# Substitutions in a minibinder against a SnoaL-like protein

The target was a SnoaL-like domain-containing protein from *Flavobacterium*.

Target sequence: MDDEDLRTKRVVETFLEQLGNKDPEKIASCFAENIDWYIFESPKFPWTGRRTKRSDVAVVFKTLFSYFVENKDKFLLDSFIIDGNEAAIFAQLGRRFKNSDKDFLMYIAIHFKVENGKISKFYLYEQTPILEKAYE

Starting binder sequence: MRRLRPRYPGMFMGDDLGELEAYLRRLVERGVLSPEEAREILEAARRRREEKGEQIVVFIRLD

Modelled complex:
């Protein structure tokens, strides 16, 4: 693994740690000022879809976390692929909705691009039907 | 003085030690961890949960 691969790896690992800490501003600090951002869109979930700025990231996660019970998150990393300034993770992600009290566990993938020590591209691929069913 | 190291990163978050054990077993089956490393990780997680009562969070990485 060369030096660029290691830098990319550490930026993504820091993001995963901050995501687990669930502090929206600390999560947002992992991102560049201008971002290429997409979360698979659902009309039911206002945190999904495209964003363009670091300041949007904190709002996305604040909104997202407001739907879910604390301390019921699951995350199981399956694979972490790094090539230069790009990375992909493949994992399972689970949470419990406050409204329905239902759990879900779904497969996700995230495509990252890292520039100047920050995440500049973040595309979250997820199983939207599973998420929507748990919300009902 | 040899010990096995994980070949690439793993991460688990959850609240069930049985789920952690199943996750670690899959990593052993895939050759990511040795059985001894998996046991050590599980035991450390069990102690931490007993002491603090928090969610289980485990990071497995290569040096």
């Amino acid at each position: 693994m060369d030096d660029e691969d290691l830098r990319t790896k550490r930026v993504v690992e820091t993001f995963l740690e901050q995501l687990g800490n669930k502090d929206p501003e600390k999560i947002a600090s992992c991102f560049a000022e201008n971002i290429d951002w997409y979360i698979f869109e659902s009309p039911k979930f206002p945190w999904t879809g495209r964003r363009t700025k670091r300041s949007d990231v904190a709002v996305v996660f604040k909104t997202l976390f407001s739907y879910f019970v604390e301390n019921k998150d699951k995350f199981l990393l399956d694979s972490f692929i790094i090539d230069g300034n790009e990375a992909a993770i493949f994992a399972q992600l689970g949470r419990r909705f406050k409204n329905s009290d239902k759990d879900f566990l779904m497969y996700i993938a995230i495509h990252f691009k890292v520039e100047n020590g920050k995440i500049s591209k973040f595309y979250l691929y997820e199983q939207t039907p599973i998420l929507e069913k748990a919300y009902e | 003085m040899r010990r096995l190291r994980p070949r690439y990163p793993g991460m688990f978050m959850g609240d069930d030690l049985g789920e952690l054990e199943a996750y670690l077993r899959r990593l052993v089956e895939r050759g990511v961890l040795s059985p001894e490393e998996a046991r050590e990780i599980l035991e450390a997680a069990r102690r931490r949960r007993e002491e603090k009562g928090e969610q289980i969070v485990v990071f497995i990485r290569l040096d």

All structures and binding outcomes were computed predictions rather than measurements.

## 1. E19Q and Y23W

Together, E19Q and Y23W pushed predicted binding sharply downward, so the starting design remained the template. In the binder's first helix, Glu19 had formed a salt bridge with target Lys74, while Tyr23 lay against target Leu76 and Leu77 and hydrogen-bonded to the latter's backbone. The variant could not be placed reliably; losing either the charge or the hydroxyl may have been responsible.

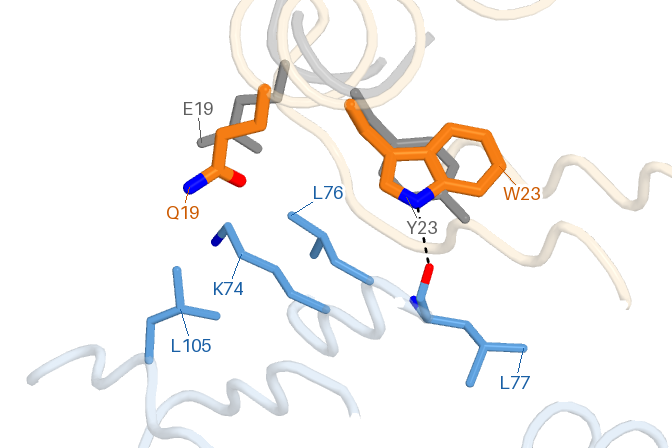
E19Q and Y23W near target Lys74, Leu76 and Leu77, with old side chains gray, new ones orange and target residues blue. Each close-up shows one of several predicted models, with close polar atoms joined by dashes; a bond that most other predictions lack is treated as absent in the text.

## 2. Y8A and P9S

The loop substitutions Y8A and P9S improved predicted binding and entered the template. Binder position 8 only grazed the target before and after. Ser9 kept proline's contact with target Phe80 and added a hydrogen bond to target Glu13, a plausible source of the gain, although neither substitution was tested alone.

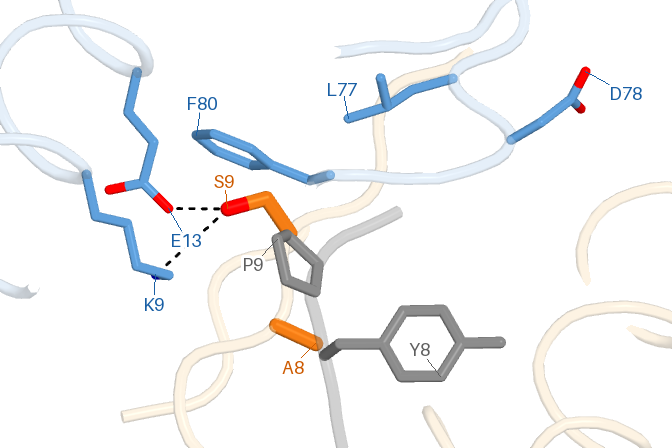
Y8A and P9S near target Lys9, Glu13, Asp78 and Phe80.

## 3. M13I

The M13I variant was expected to bind more strongly and became the template. In the binder's first strand, Ile13 retained contact with target Asp73 and Phe75, including the backbone hydrogen bond to Phe75. Contact with target Gly20 disappeared, as did binder Asp15's salt bridge to target Lys72. The contacts did not explain the gain, but β-branched isoleucine may have steadied the strand.

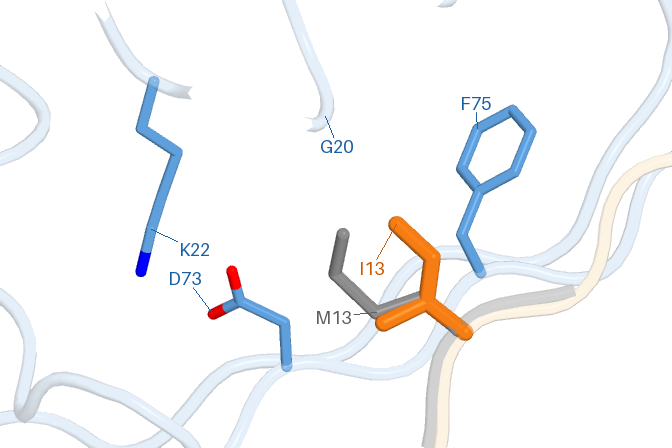
M13I near target Gly20, Asp73 and Phe75.

## 4. G14D and D15P

With G14D and D15P, predicted affinity was greatly diminished, and the template stood. Binder Gly14 and Asp15 had made only glancing contacts where the first strand became a loop. No dependable complex emerged, perhaps because removing glycine or introducing proline restricted the backbone there.

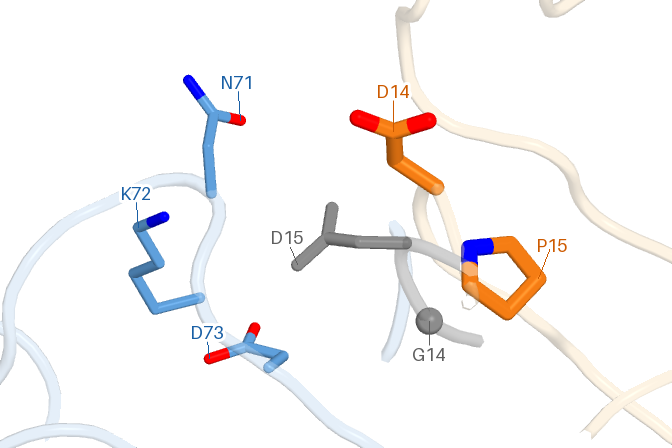
G14D and D15P, overlaid on the template's pose, near target Asn71, Lys72 and Asp73.

## 5. R26K and F59L

R26K and F59L left predicted binding essentially where it was and were not kept. Binder helix position 26 lost a marginal contact with target Leu76. In the second strand, Leu59 rested against target Glu17 as phenylalanine had, suggesting that an aromatic ring was unnecessary.

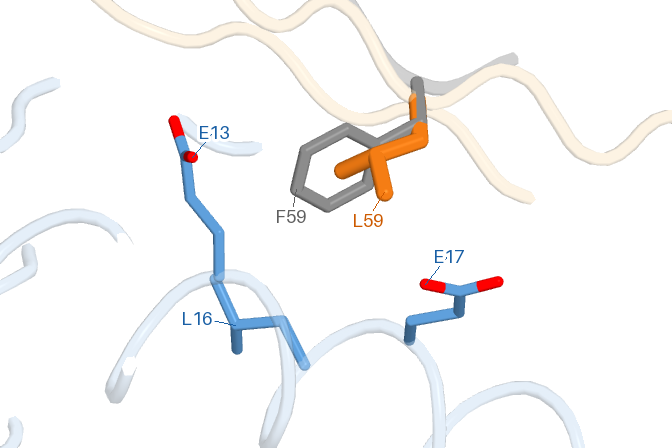
F59L near target Glu13, Leu16 and Glu17.

## 6. L62F

L62F had no appreciable effect on modelled binding, and the template was unchanged. In the binder's C-terminal loop, a faint contact with target Lys9 became a backbone hydrogen bond. Binder Pro6 also reached target Met1, but binder Arg61 approached the like-charged target Arg10, possibly offsetting these additions.

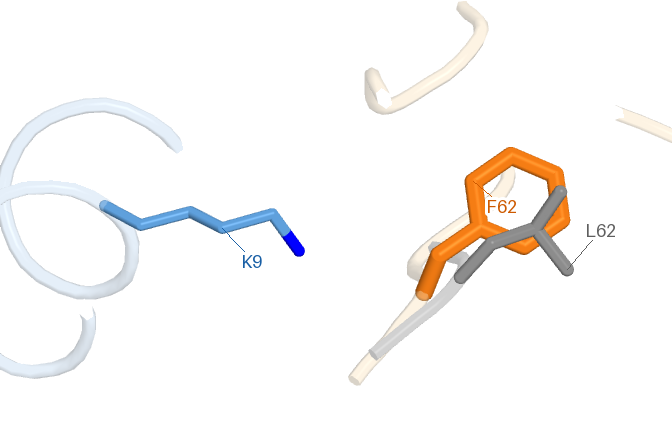
L62F beside target Lys9.

## 7. S9G and L62W

The variant carrying S9G and L62W was predicted to bind more weakly than the template and was dropped. Binder Gly9 lost serine's contacts with target Glu13 and Phe80, while Trp62 made a backbone hydrogen bond to target Lys9, as phenylalanine had. This pointed to S9G, without excluding a cost from tryptophan's bulk.

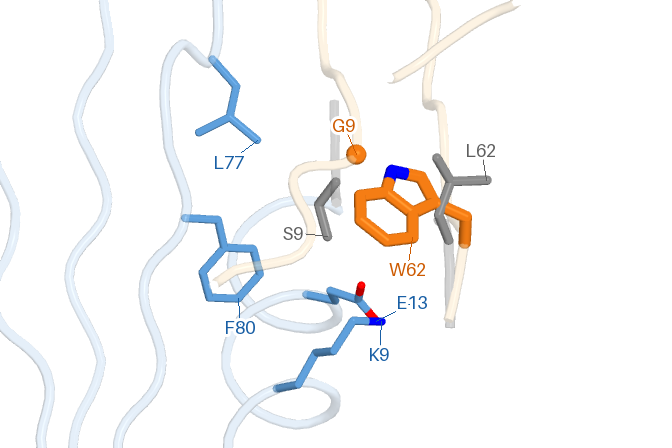
S9G and L62W near target Lys9, Glu13 and Phe80.

## 8. R7L and R49F

With R7L and R49F, computed affinity stayed near that of the template, which was retained. In the binder's N-terminal loop, Arg7 had touched target Met1; leucine also reached target Lys9 and Ile82, without evident benefit. Position 49, in the binder's second helix, made no lasting contact in either form.

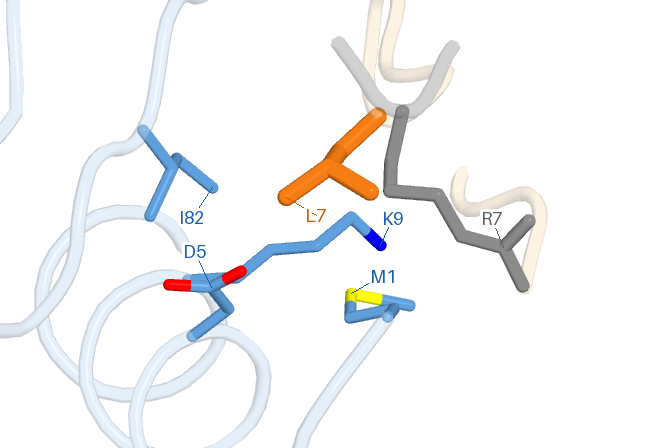
R7L near target Met1, Lys9 and Ile82.

## 9. R3Y and F59D

R3Y and F59D moved predicted binding downward and were discarded. Binder loop position 3 held no stable contact before or after. Asp59 lost the packing against target Glu17, plausibly through repulsion between carboxylates, although its effect was not isolated. Binder Gln55 also lost its hydrogen bond to the backbone of target Asn71.

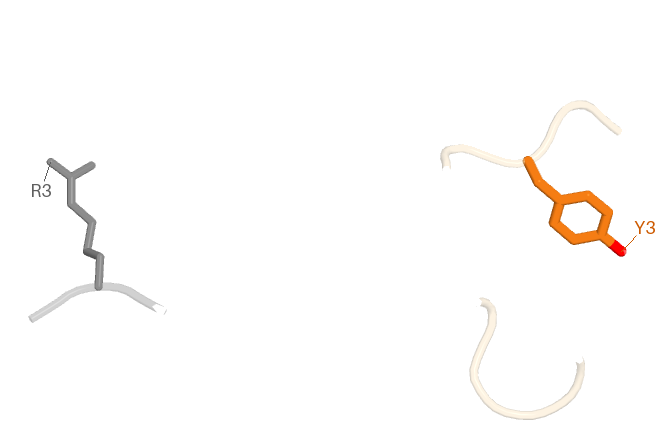
R3Y, with the old binder overlaid on the new pose and no target residue close enough to draw.

## 10. M11R

M11R severely weakened predicted binding and was not adopted. Met11, in the binder's first strand, had nestled against target Leu16, Phe75 and Leu77 and paired with the Leu77 backbone. The variant had no reliable bound arrangement, probably because this hydrophobic patch could not accommodate a charge.

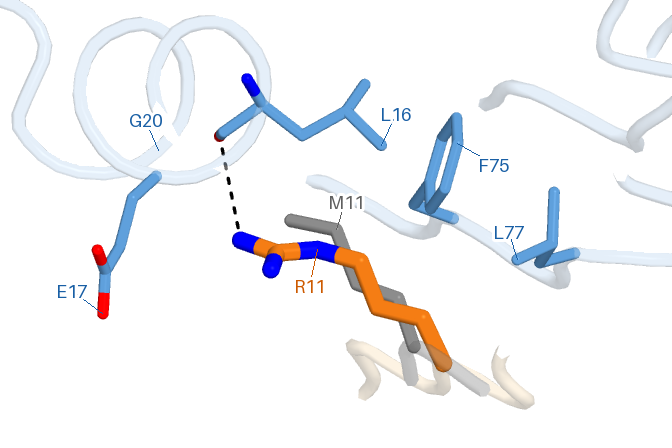
M11R near target Leu16, Phe75 and Leu77.

## 11. F12V and R30K

The variant with F12V and R30K was expected to bind far more weakly, leaving the template in place. Binder strand residue Phe12 had covered target Leu76, and helix residue Arg30 had hydrogen-bonded to the backbone of target Asp78. Either shorter replacement might have fallen out of reach, but the variant's placement was too uncertain to tell.

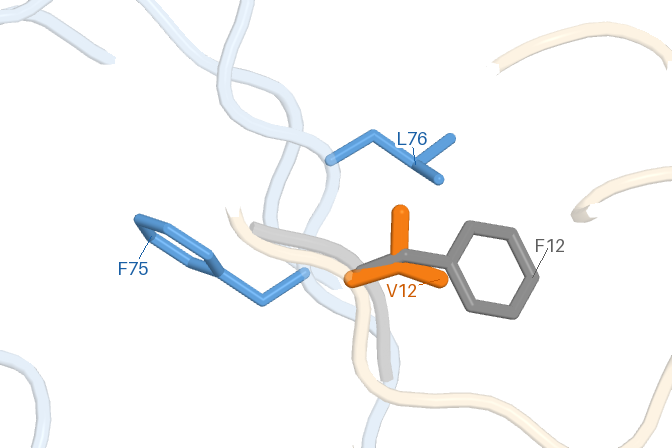
F12V near target Phe75 and Leu76.

## 12. M11Q and Y23E

With M11Q and Y23E, predicted affinity fell far below the template's, and neither was kept. No trustworthy complex was obtained. Binder Met11 and Tyr23 had both contacted target Leu77 and its nonpolar neighbours, a surface that presumably suited polar glutamine or charged glutamate poorly.

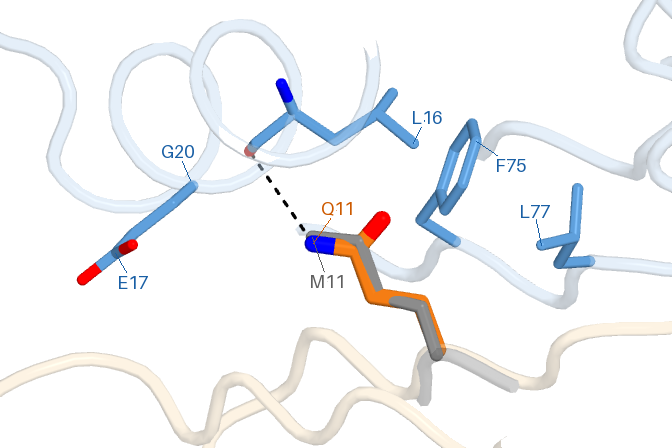
M11Q near target Leu16, Phe75 and Leu77.

## 13. I13Y

I13Y drove predicted binding steeply downward and was rejected. Binder Tyr13 stayed paired with target Phe75, touched Gly20 and hydrogen-bonded to the Leu16 backbone, while binder Asp15 and Asp63 gained salt bridges to target Lys72 and Arg10, respectively. However, packing against target Asp73 vanished, along with binder Gln55's bond to target Asn71. The large ring may have disturbed the fit despite the added contacts.

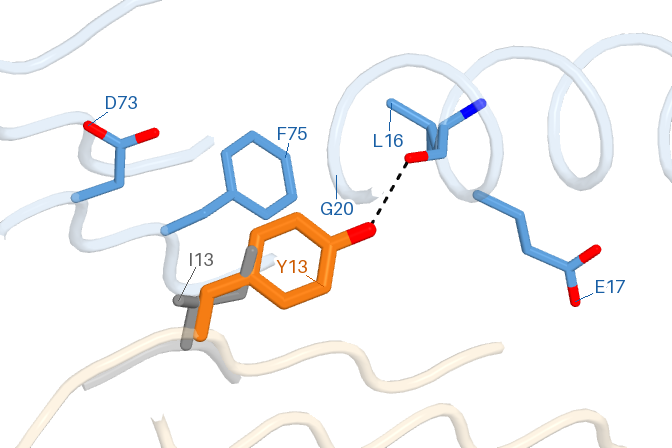
I13Y near target Leu16, Gly20, Asp73 and Phe75.

## 14. R7L and L62F

Combining R7L and L62F greatly improved predicted binding and gave a new template. Binder Leu7 lay against target Met1, Lys9, Phe80 and Ile82 and paired with the Phe80 backbone, while Phe62 settled onto target Glu13, Leu16 and Glu17. Binder Arg2 gained a salt bridge to target Asp5, and binder Arg61 and Asp63 gained backbone hydrogen bonds. Binder Ser9 lost its contacts, and Arg61 its packing against target Glu13.

Neither substitution had helped earlier, L62F alone or R7L alongside R49F, which suggested that the two terminal loops rearranged cooperatively.

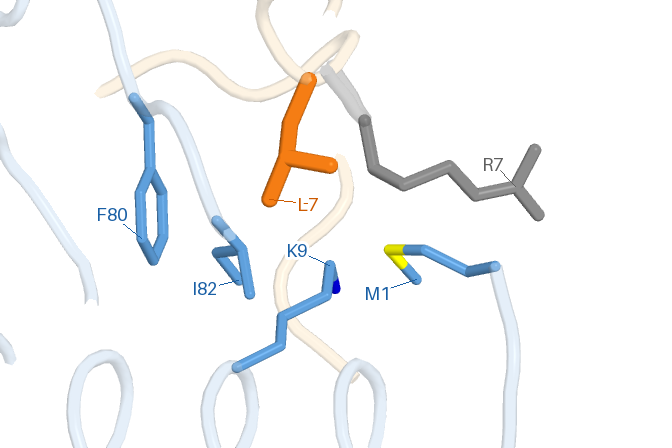
R7L near target Met1, Lys9, Phe80 and Ile82.

## 15. G10A

The G10A variant was predicted to bind on par with the template and did not replace it. This binder strand position lost a slight contact with target Leu77. Binder Leu7 lost its backbone bond and its contact with target Lys9, and Arg2 its bridge to target Asp5. New packing by binder Leu7 and Ala8 may have compensated.

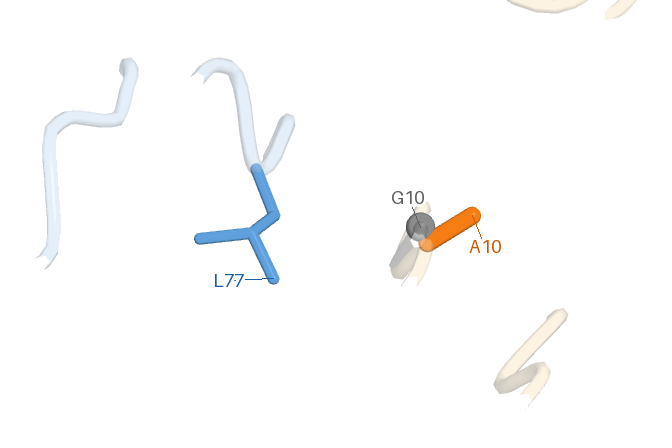
G10A beside target Leu77.

## 16. I13N

With I13N, modelled affinity was greatly reduced, and the template was kept. Binder Ile13 had rested against target Asp73 and Phe75, whereas the variant found no convincing position. Asparagine, being polar and a poor strand former, may have undermined both packing and backbone pairing.

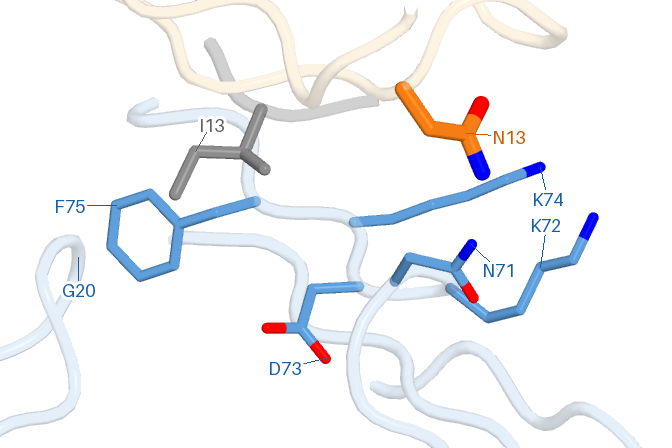
I13N, overlaid on the template's pose, near target Gly20, Asp73 and Phe75.

## The resulting design

The best design came from trial 14. It carried R7L, Y8A, P9S, M13I and L62F and was predicted to bind far better than the starting design.

Final binder sequence: MRRLRPLASGMFIGDDLGELEAYLRRLVERGVLSPEEAREILEAARRRREEKGEQIVVFIRFD

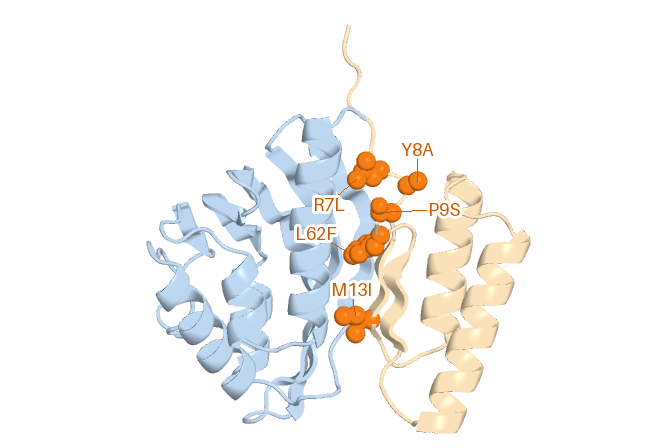
The final complex, with the target pale blue, the binder pale orange and the substituted side chains as orange spheres.

The predictions favored a binder strand paired with the backbone of target Phe75 and Leu77 and bearing hydrophobic side chains: methionine at 11, phenylalanine at 12 and isoleucine at 13. Binder Glu19, Tyr23 and Arg30 supported it with a salt bridge, packing and hydrogen bonds along target residues 74 to 78, although these three and Phe12 were never varied alone. On the flanks, the predictions favored binder Leu7 and Phe62 together, and accepted phenylalanine or leucine at 59.

They disfavored arginine at binder position 11 and bulky tyrosine or polar asparagine at 13. Less certainly, paired substitutions argued against polar residues at 11, acidic ones at 23 or 59, glycine at 9, and backbone restriction at 14 and 15.